Interviewer: What surface does this minibinder cover? The target is a bacterial DUF3780 domain-containing protein, with this sequence: MILYHFTSEQHLAGIARHGLTVGDVPTDIRKMRGRIGVWFSAEPTPESLGLEGAVVDKKRFRLAVALDEELPTLHRWTDWSANNVTPETITALHSAAGVDSPQHWWIVLGVIPTESIIGCFDVQRGIDVPSWKELAPPADAVPGVPAWRREAWQRQMLKKVRRAIALGR

The binder starts as: SIRDALADHLRNIDEIKANGRRKLAEAGGEEAERVVRKTAEHLEWAFSGLRFTVREFLEAVEAGDPEAVRQFRELL

Predicted starting complex, target first:
């Protein structure tokens, strides 16, 4: 099956080098618990996902990923979350979705190798970018996260979330 | 850490094996053959991921990444 991962220009070089190795899958927002997994949409159309205006810069590139739909680490969000995520967390995530439907959401609890990424579409320009792995990184490129650093990434992400909550009151 | 990453890969491999075992218990004939083929494909994908993770880690050690070198010394 083909699933879609939307990302920014700043992340492309890291993904080309390391694959898709990180992502925040909250399971209990009260206890600050979650899994490390990669989010996908079955819906390729940016407008149906609410990817318009200023938001498009953060989700400018649509990566097409080839996955076996029977892979045991691949889960449809609405099926998996029912038994693995607290109701409060599900409600919070679905409320934040805007016009996007959670029915399109998929996760992989694992690492996606770069070779599984079979296409890149520039949502802003409306064109395919077959040479996306070879694009020069922008000056503000974000370093990629190799698979052996995923847990360090998660700790830093949670530290930032805690700080944001403390400052926002 | 490399230890956590390896443990995660092994957990996924164990899950793939358990899923294949469960499906085979219910399958016969062509479906059993299909289950074996699919399980083998999933294992090959998972082992390729494990190999890639080890290669990236060892390349970081060879390049002198201080954290990679520290974790490598701990494995010895």

Designer: It covers mostly loops. One carries the acidic Asp68 and Glu70 beside Leu71 and Pro72, another holds Pro113, and a third presents Trp148 near Arg149 and Arg150. The binder lays its first two helices across them. The structures are models, and every effect on binding comes from a calculated interface score rather than a measurement.

Interviewer: What does Ala5Gln do in the binder's first helix?

Designer: Predicted affinity decreases. Ala5 rests against the target's Trp148, while glutamine also reaches Ala147 and hydrogen-bonds to Arg150 and Glu151. Those additions don't explain the loss, though confining a flexible polar side chain may cost more than it returns.

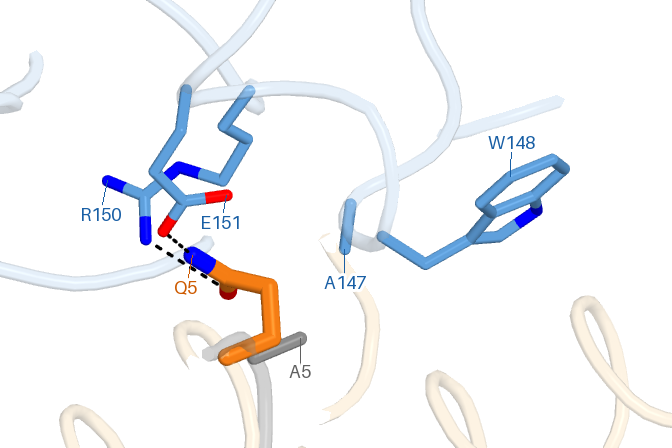
Ala5Gln beside the target's Ala147, Trp148, Arg150 and Glu151, with the old side chain gray, the new one orange and target residues blue. Throughout, dashed lines are the polar contacts of just the one model drawn; some don't hold up in repeat predictions, and the text doesn't count them.

Interviewer: And Asn19Gln + His42Ser?

Designer: The score is essentially unchanged, so the parent stays. His42, in the second helix, hydrogen-bonds to the target's Asp68 and lies against Glu70, Leu71 and Pro72. Serine keeps only the hydrogen bond, and Gln19 loosens its contact with Pro72. The target's Glu70 swaps salt-bridge partners from Arg34 to Lys23, which may compensate.

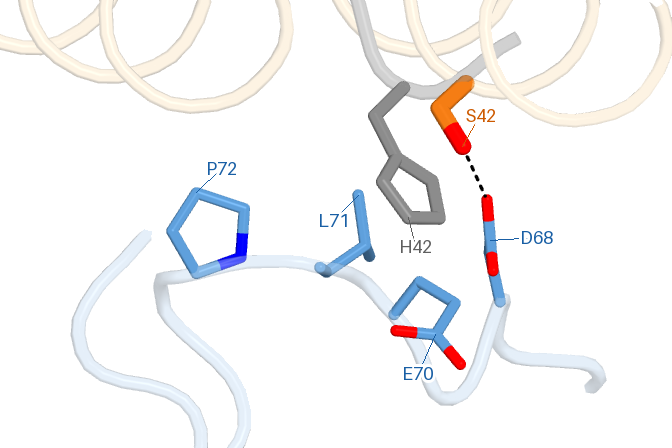
His42Ser with the target's Asp68, Glu70, Leu71 and Pro72.

Interviewer: How about His42Asp + Trp45Met?

Designer: That pair is predicted to destabilize the complex greatly. No reliable bound arrangement emerges. Aspartate would bring negative charge toward the target's Asp68 and Glu70, while methionine replaces a large ring lying on Leu71, Ile112 and Pro113. This mutant cannot separate the two effects.

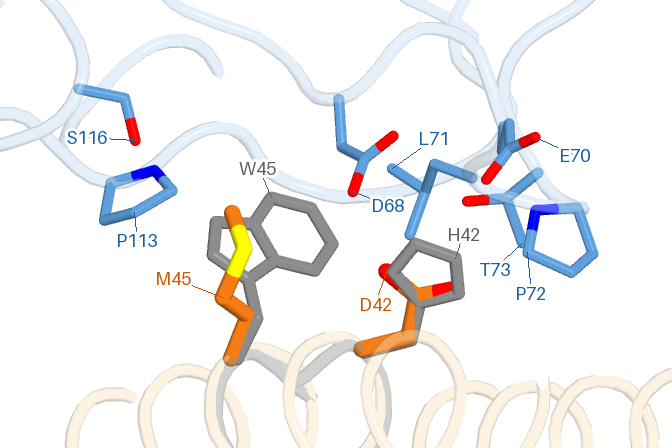
Trp45Met and His42Asp laid onto the parent's pose, near target residues including Asp68, Glu70, Leu71 and Pro113.

Interviewer: What about His42Asn alone?

Designer: It is inferior by the score. Its placement on the target is uncertain, so I can't tell whether the bond to Asp68 survives. Losing the ring is an incomplete explanation, since the serine mutant holds level.

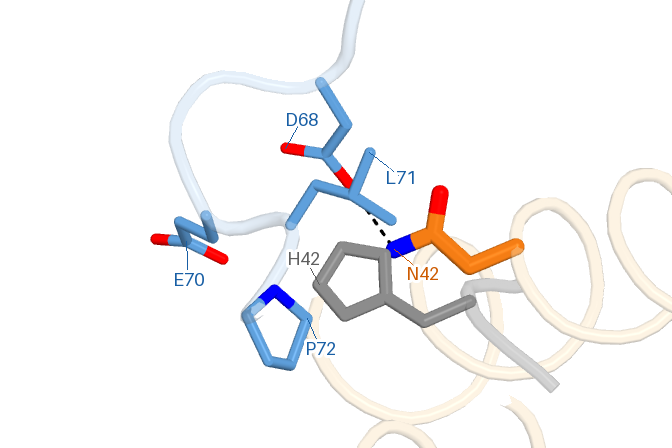
His42Asn near the target's Asp68, Glu70, Leu71 and Pro72.

Interviewer: How does Ala5Asn + His42Phe fare?

Designer: Predicted affinity decreases. Phenylalanine covers the same target residues as histidine but cannot hydrogen-bond to Asp68. Asn5 adds a bond to the backbone of the target's Trp148, while the binder's Ser1 loses its own, and the Asp65 salt bridge to the target's Arg149 disappears. Either mutation could be responsible.

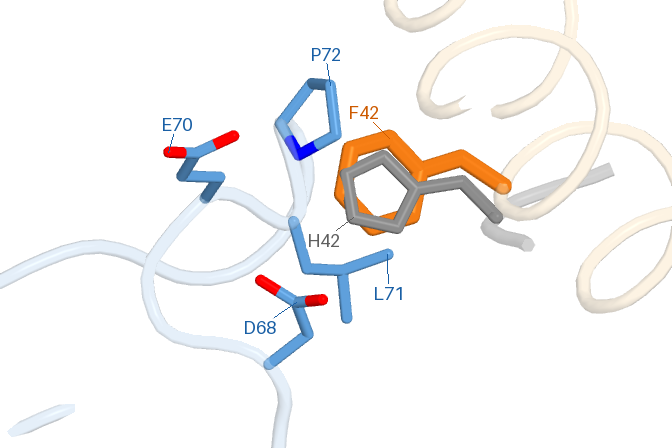
His42Phe with the target's Asp68, Glu70, Leu71 and Pro72.

Interviewer: What happens with Asn19His + Val36Ile?

Designer: This mutant is predicted to stabilize the complex and becomes the parent. His19 sits on the target's Pro72 as asparagine does, perhaps offering a better face for the proline ring. The binder's residue 36 has no persistent target contact either way, though isoleucine generally suits helices better than valine. The binder's Arg11, Asn12 and Glu15 also gain interactions with the target's Arg35. Neither mutation can take sole credit.

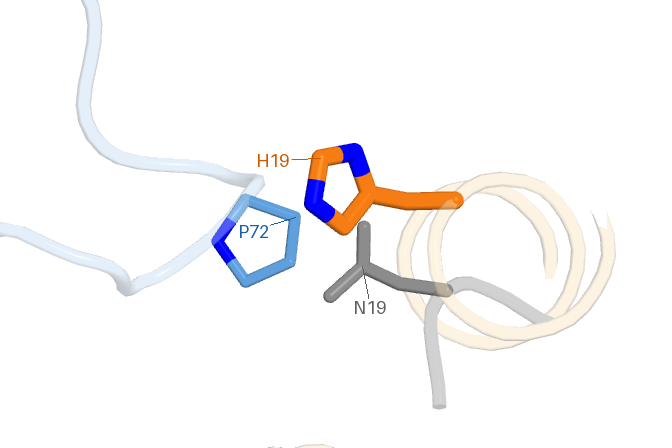
Asn19His beside the target's Pro72.

Interviewer: And Trp45Met on that parent?

Designer: Predicted affinity increases sharply, and the mutation carries forward. Tryptophan touches the target's Leu67, Leu71, Ile112 and Pro113, whereas methionine keeps just Pro113. The contacts don't account for the gain, but a flexible nonpolar chain may let the helix settle better than a bulky ring does. This casts suspicion on Asp42 in the earlier pair, although that had a different parent.

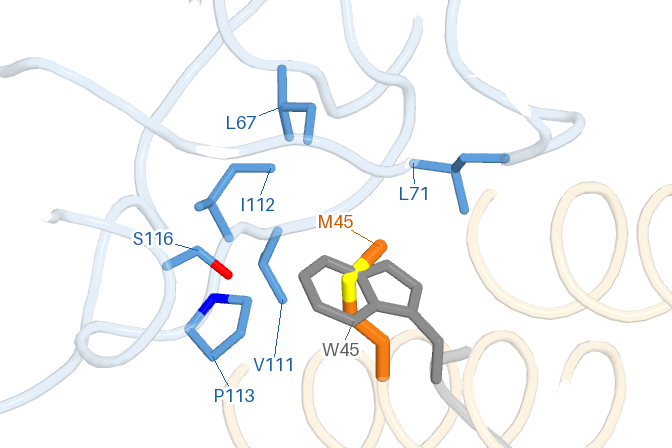
Trp45Met with the target's Leu67, Leu71, Val111, Ile112, Pro113 and Ser116.

Interviewer: What comes of Arg34Glu + Gly49Asn?

Designer: The mutant is far inferior by the score. Reversing the charge at 34 removes a salt bridge to the target's Glu70. Gly49 only grazes the target's Val111, while asparagine hydrogen-bonds to its backbone, and Met45 loses Pro113. Lost charge pairing and crowding of the second helix are both plausible causes.

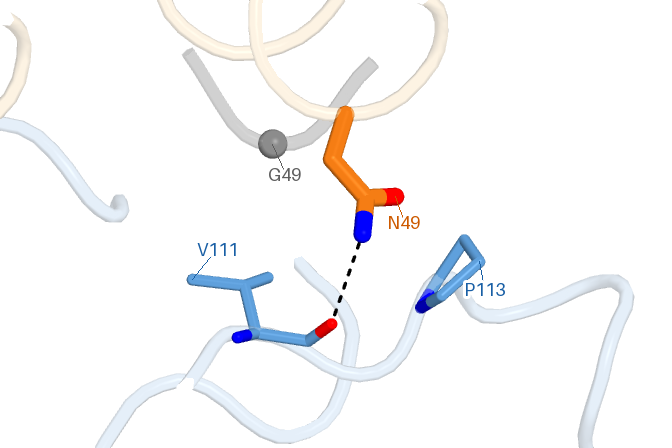
Gly49Asn beside the target's Val111 and Pro113.

Interviewer: What does His42Asn do with the current parent?

Designer: It is predicted to destabilize the complex severely. The parent's histidine bonds to the target's Asp68 and leans on Leu71 and Pro72, while the mutant again has no trustworthy position. Asparagine thus fares poorly in both backgrounds.

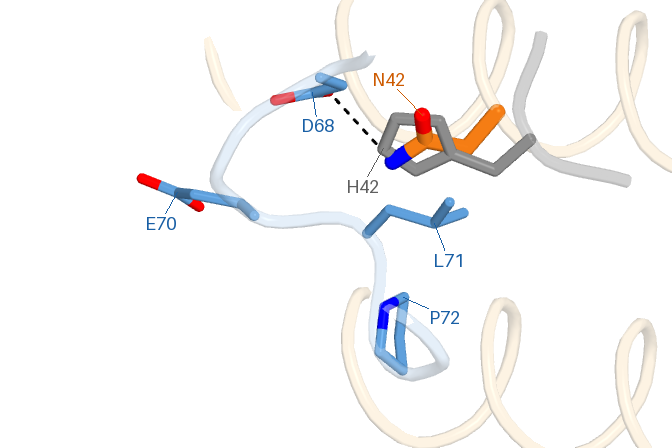
His42Asn and the target's Asp68, Glu70, Leu71 and Pro72.

Interviewer: How about Ala5Val + Phe57Asp?

Designer: Predicted affinity decreases. Valine extends alanine's contact with the target's Ala147 to Ile36 and Trp148. Asp57 trades aromatic packing on Trp148 for a hydrogen bond, and the binder's Ala60 loses touch with that tryptophan. Reduced nonpolar cover may matter, as may the extra bulk at 5.

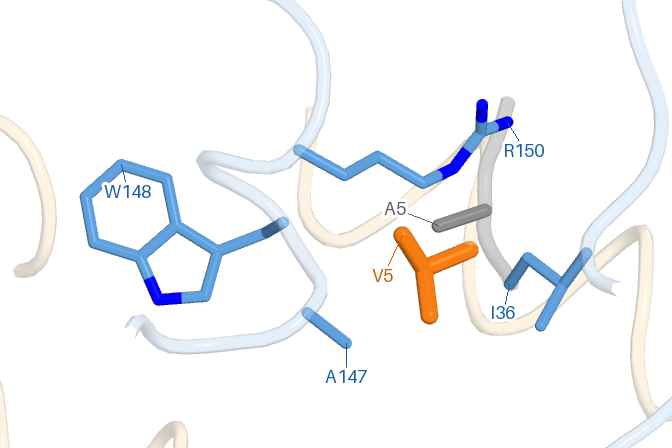
Ala5Val with the target's Ile36, Ala147, Trp148 and Arg150.

Interviewer: And Glu15Gln + His19Tyr?

Designer: By the score, it is much inferior. The parent's Glu15 brushes the target's Arg35, Pro72, Thr73 and Leu109, and His19 rests on Pro72. The mutant gives no dependable binding geometry, so I can only suggest that removing the charge or enlarging the ring upsets the fit.

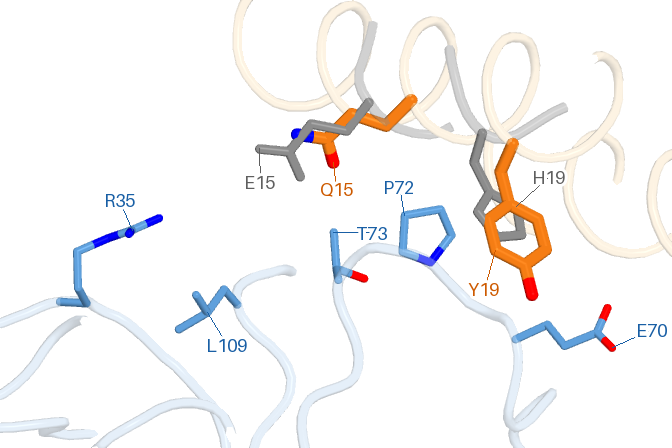
Glu15Gln and His19Tyr near the target's Arg35, Glu70, Pro72, Thr73 and Leu109.

Interviewer: What does Phe57Leu do?

Designer: Predicted affinity decreases steeply. Phe57 lies against the target's Trp148, and with leucine the model cannot place the binder with confidence. Being nonpolar is apparently insufficient, and the aromatic ring may fit best. Why the aspartate-containing mutant suffers less is unclear.

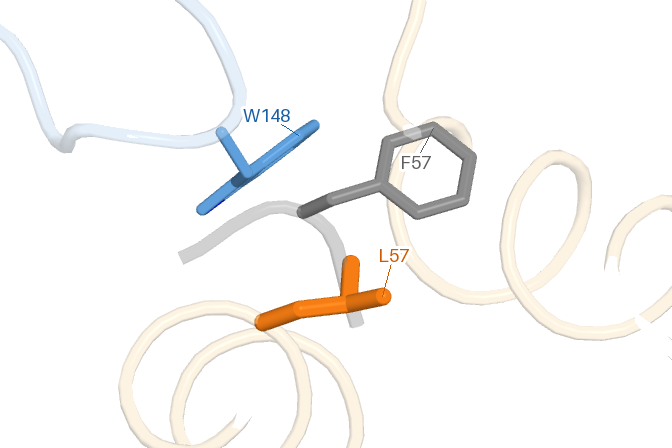
Phe57Leu beside the target's Trp148.

Interviewer: What about His42Tyr + Glu56Gln?

Designer: Together they are predicted to destabilize the complex substantially. Tyrosine retains the bond to the target's Asp68 and the packing on Leu71 and Pro72. Gln56 stays on the target's Pro146 and adds a bond to the backbone of Ala147. The binder's His9 loses the target's Ile36, but the contacts offer little explanation for so large a drop.

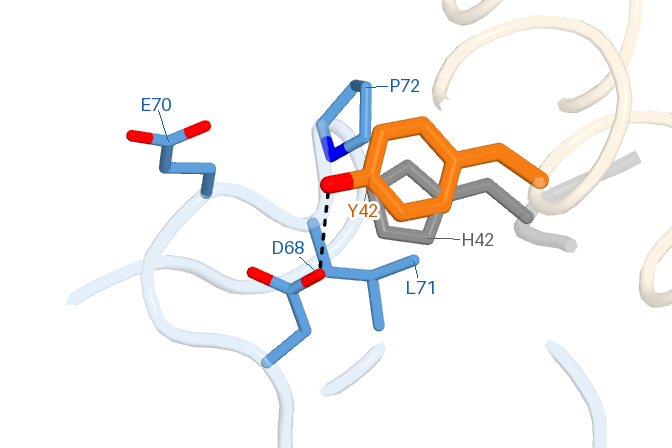
His42Tyr with the target's Asp68, Glu70, Leu71 and Pro72.

Interviewer: How does Glu15Arg fare?

Designer: It brings a large decrease in predicted affinity. Arginine packs on the target's Pro72, which glutamate only skims, but the binder's Asp8 loses its packing and salt bridge with the target's Arg35. Negative charge at 15 may help accommodate that arginine, which would also fit the glutamine mutant's result.

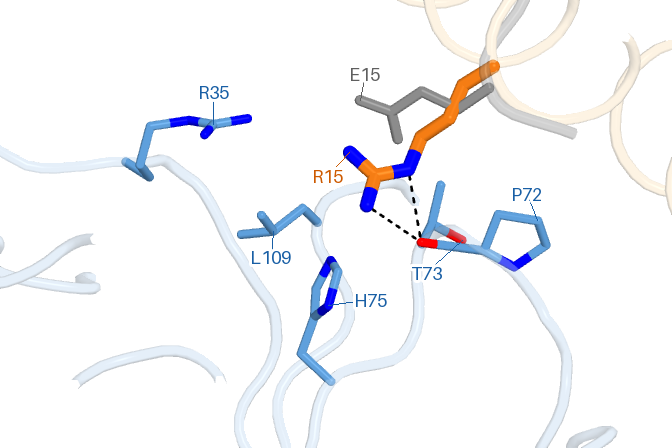
Glu15Arg with the target's Arg35, Pro72, Thr73, His75 and Leu109.

Interviewer: And Ala60Phe?

Designer: Predicted affinity holds about steady, so the parent stays. Alanine already touches the target's Trp148, and phenylalanine adds Pro146. There seems to be room for a ring, without a clear reward.

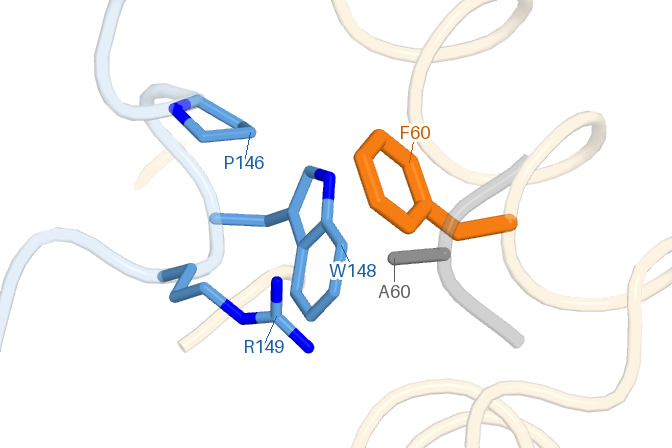
Ala60Phe with the target's Pro146, Trp148 and Arg149.

Interviewer: Which design is best overall?

Designer: Asn19His + Val36Ile + Trp45Met, which is far superior to the start by the score and has a confidently modelled interface. Its sequence is: SIRDALADHLRNIDEIKAHGRRKLAEAGGEEAERVIRKTAEHLEMAFSGLRFTVREFLEAVEAGDPEAVRQFRELL

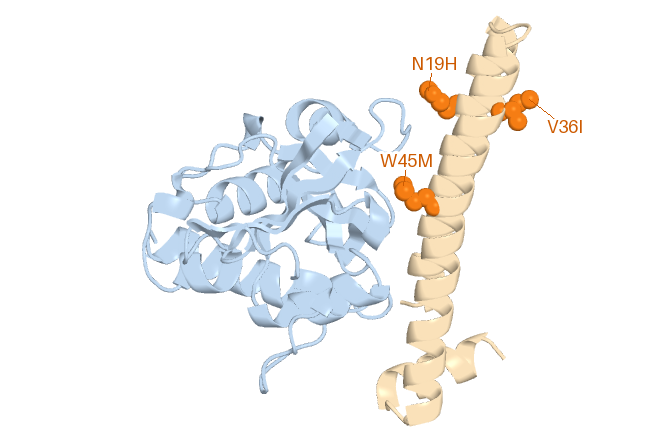
The final complex, with the target pale blue, the binder pale orange and side chains differing from the start as orange spheres.

Interviewer: What does this target want from a binder?

Designer: The predictions favor nonpolar cover for the target's Trp148, from aromatic Phe57 alongside Ile2, Ala60 and Ala68, with a small alanine at 5. They favor flexible methionine at 45 against the target's Pro113. His42 suits the target's Asp68, Leu71 and Pro72, although serine is tolerated in one pairing. His19 on Pro72 and the binder's Ile36 are supported only together.

The preferred model also pairs charges: the binder's Arg34 and Lys38 face Glu70 and Asp68, Asp8 meets Arg35 and Arg150, and Asp65 meets Arg149. Glu15 appears worth keeping acidic.

The predictions argue against Gln5, Arg15, Asn42, Leu57 and a return to Trp45, and more tentatively against acids facing the target's acidic loop. Extra contacts or hydrogen bonds alone are a poor guide to predicted affinity here.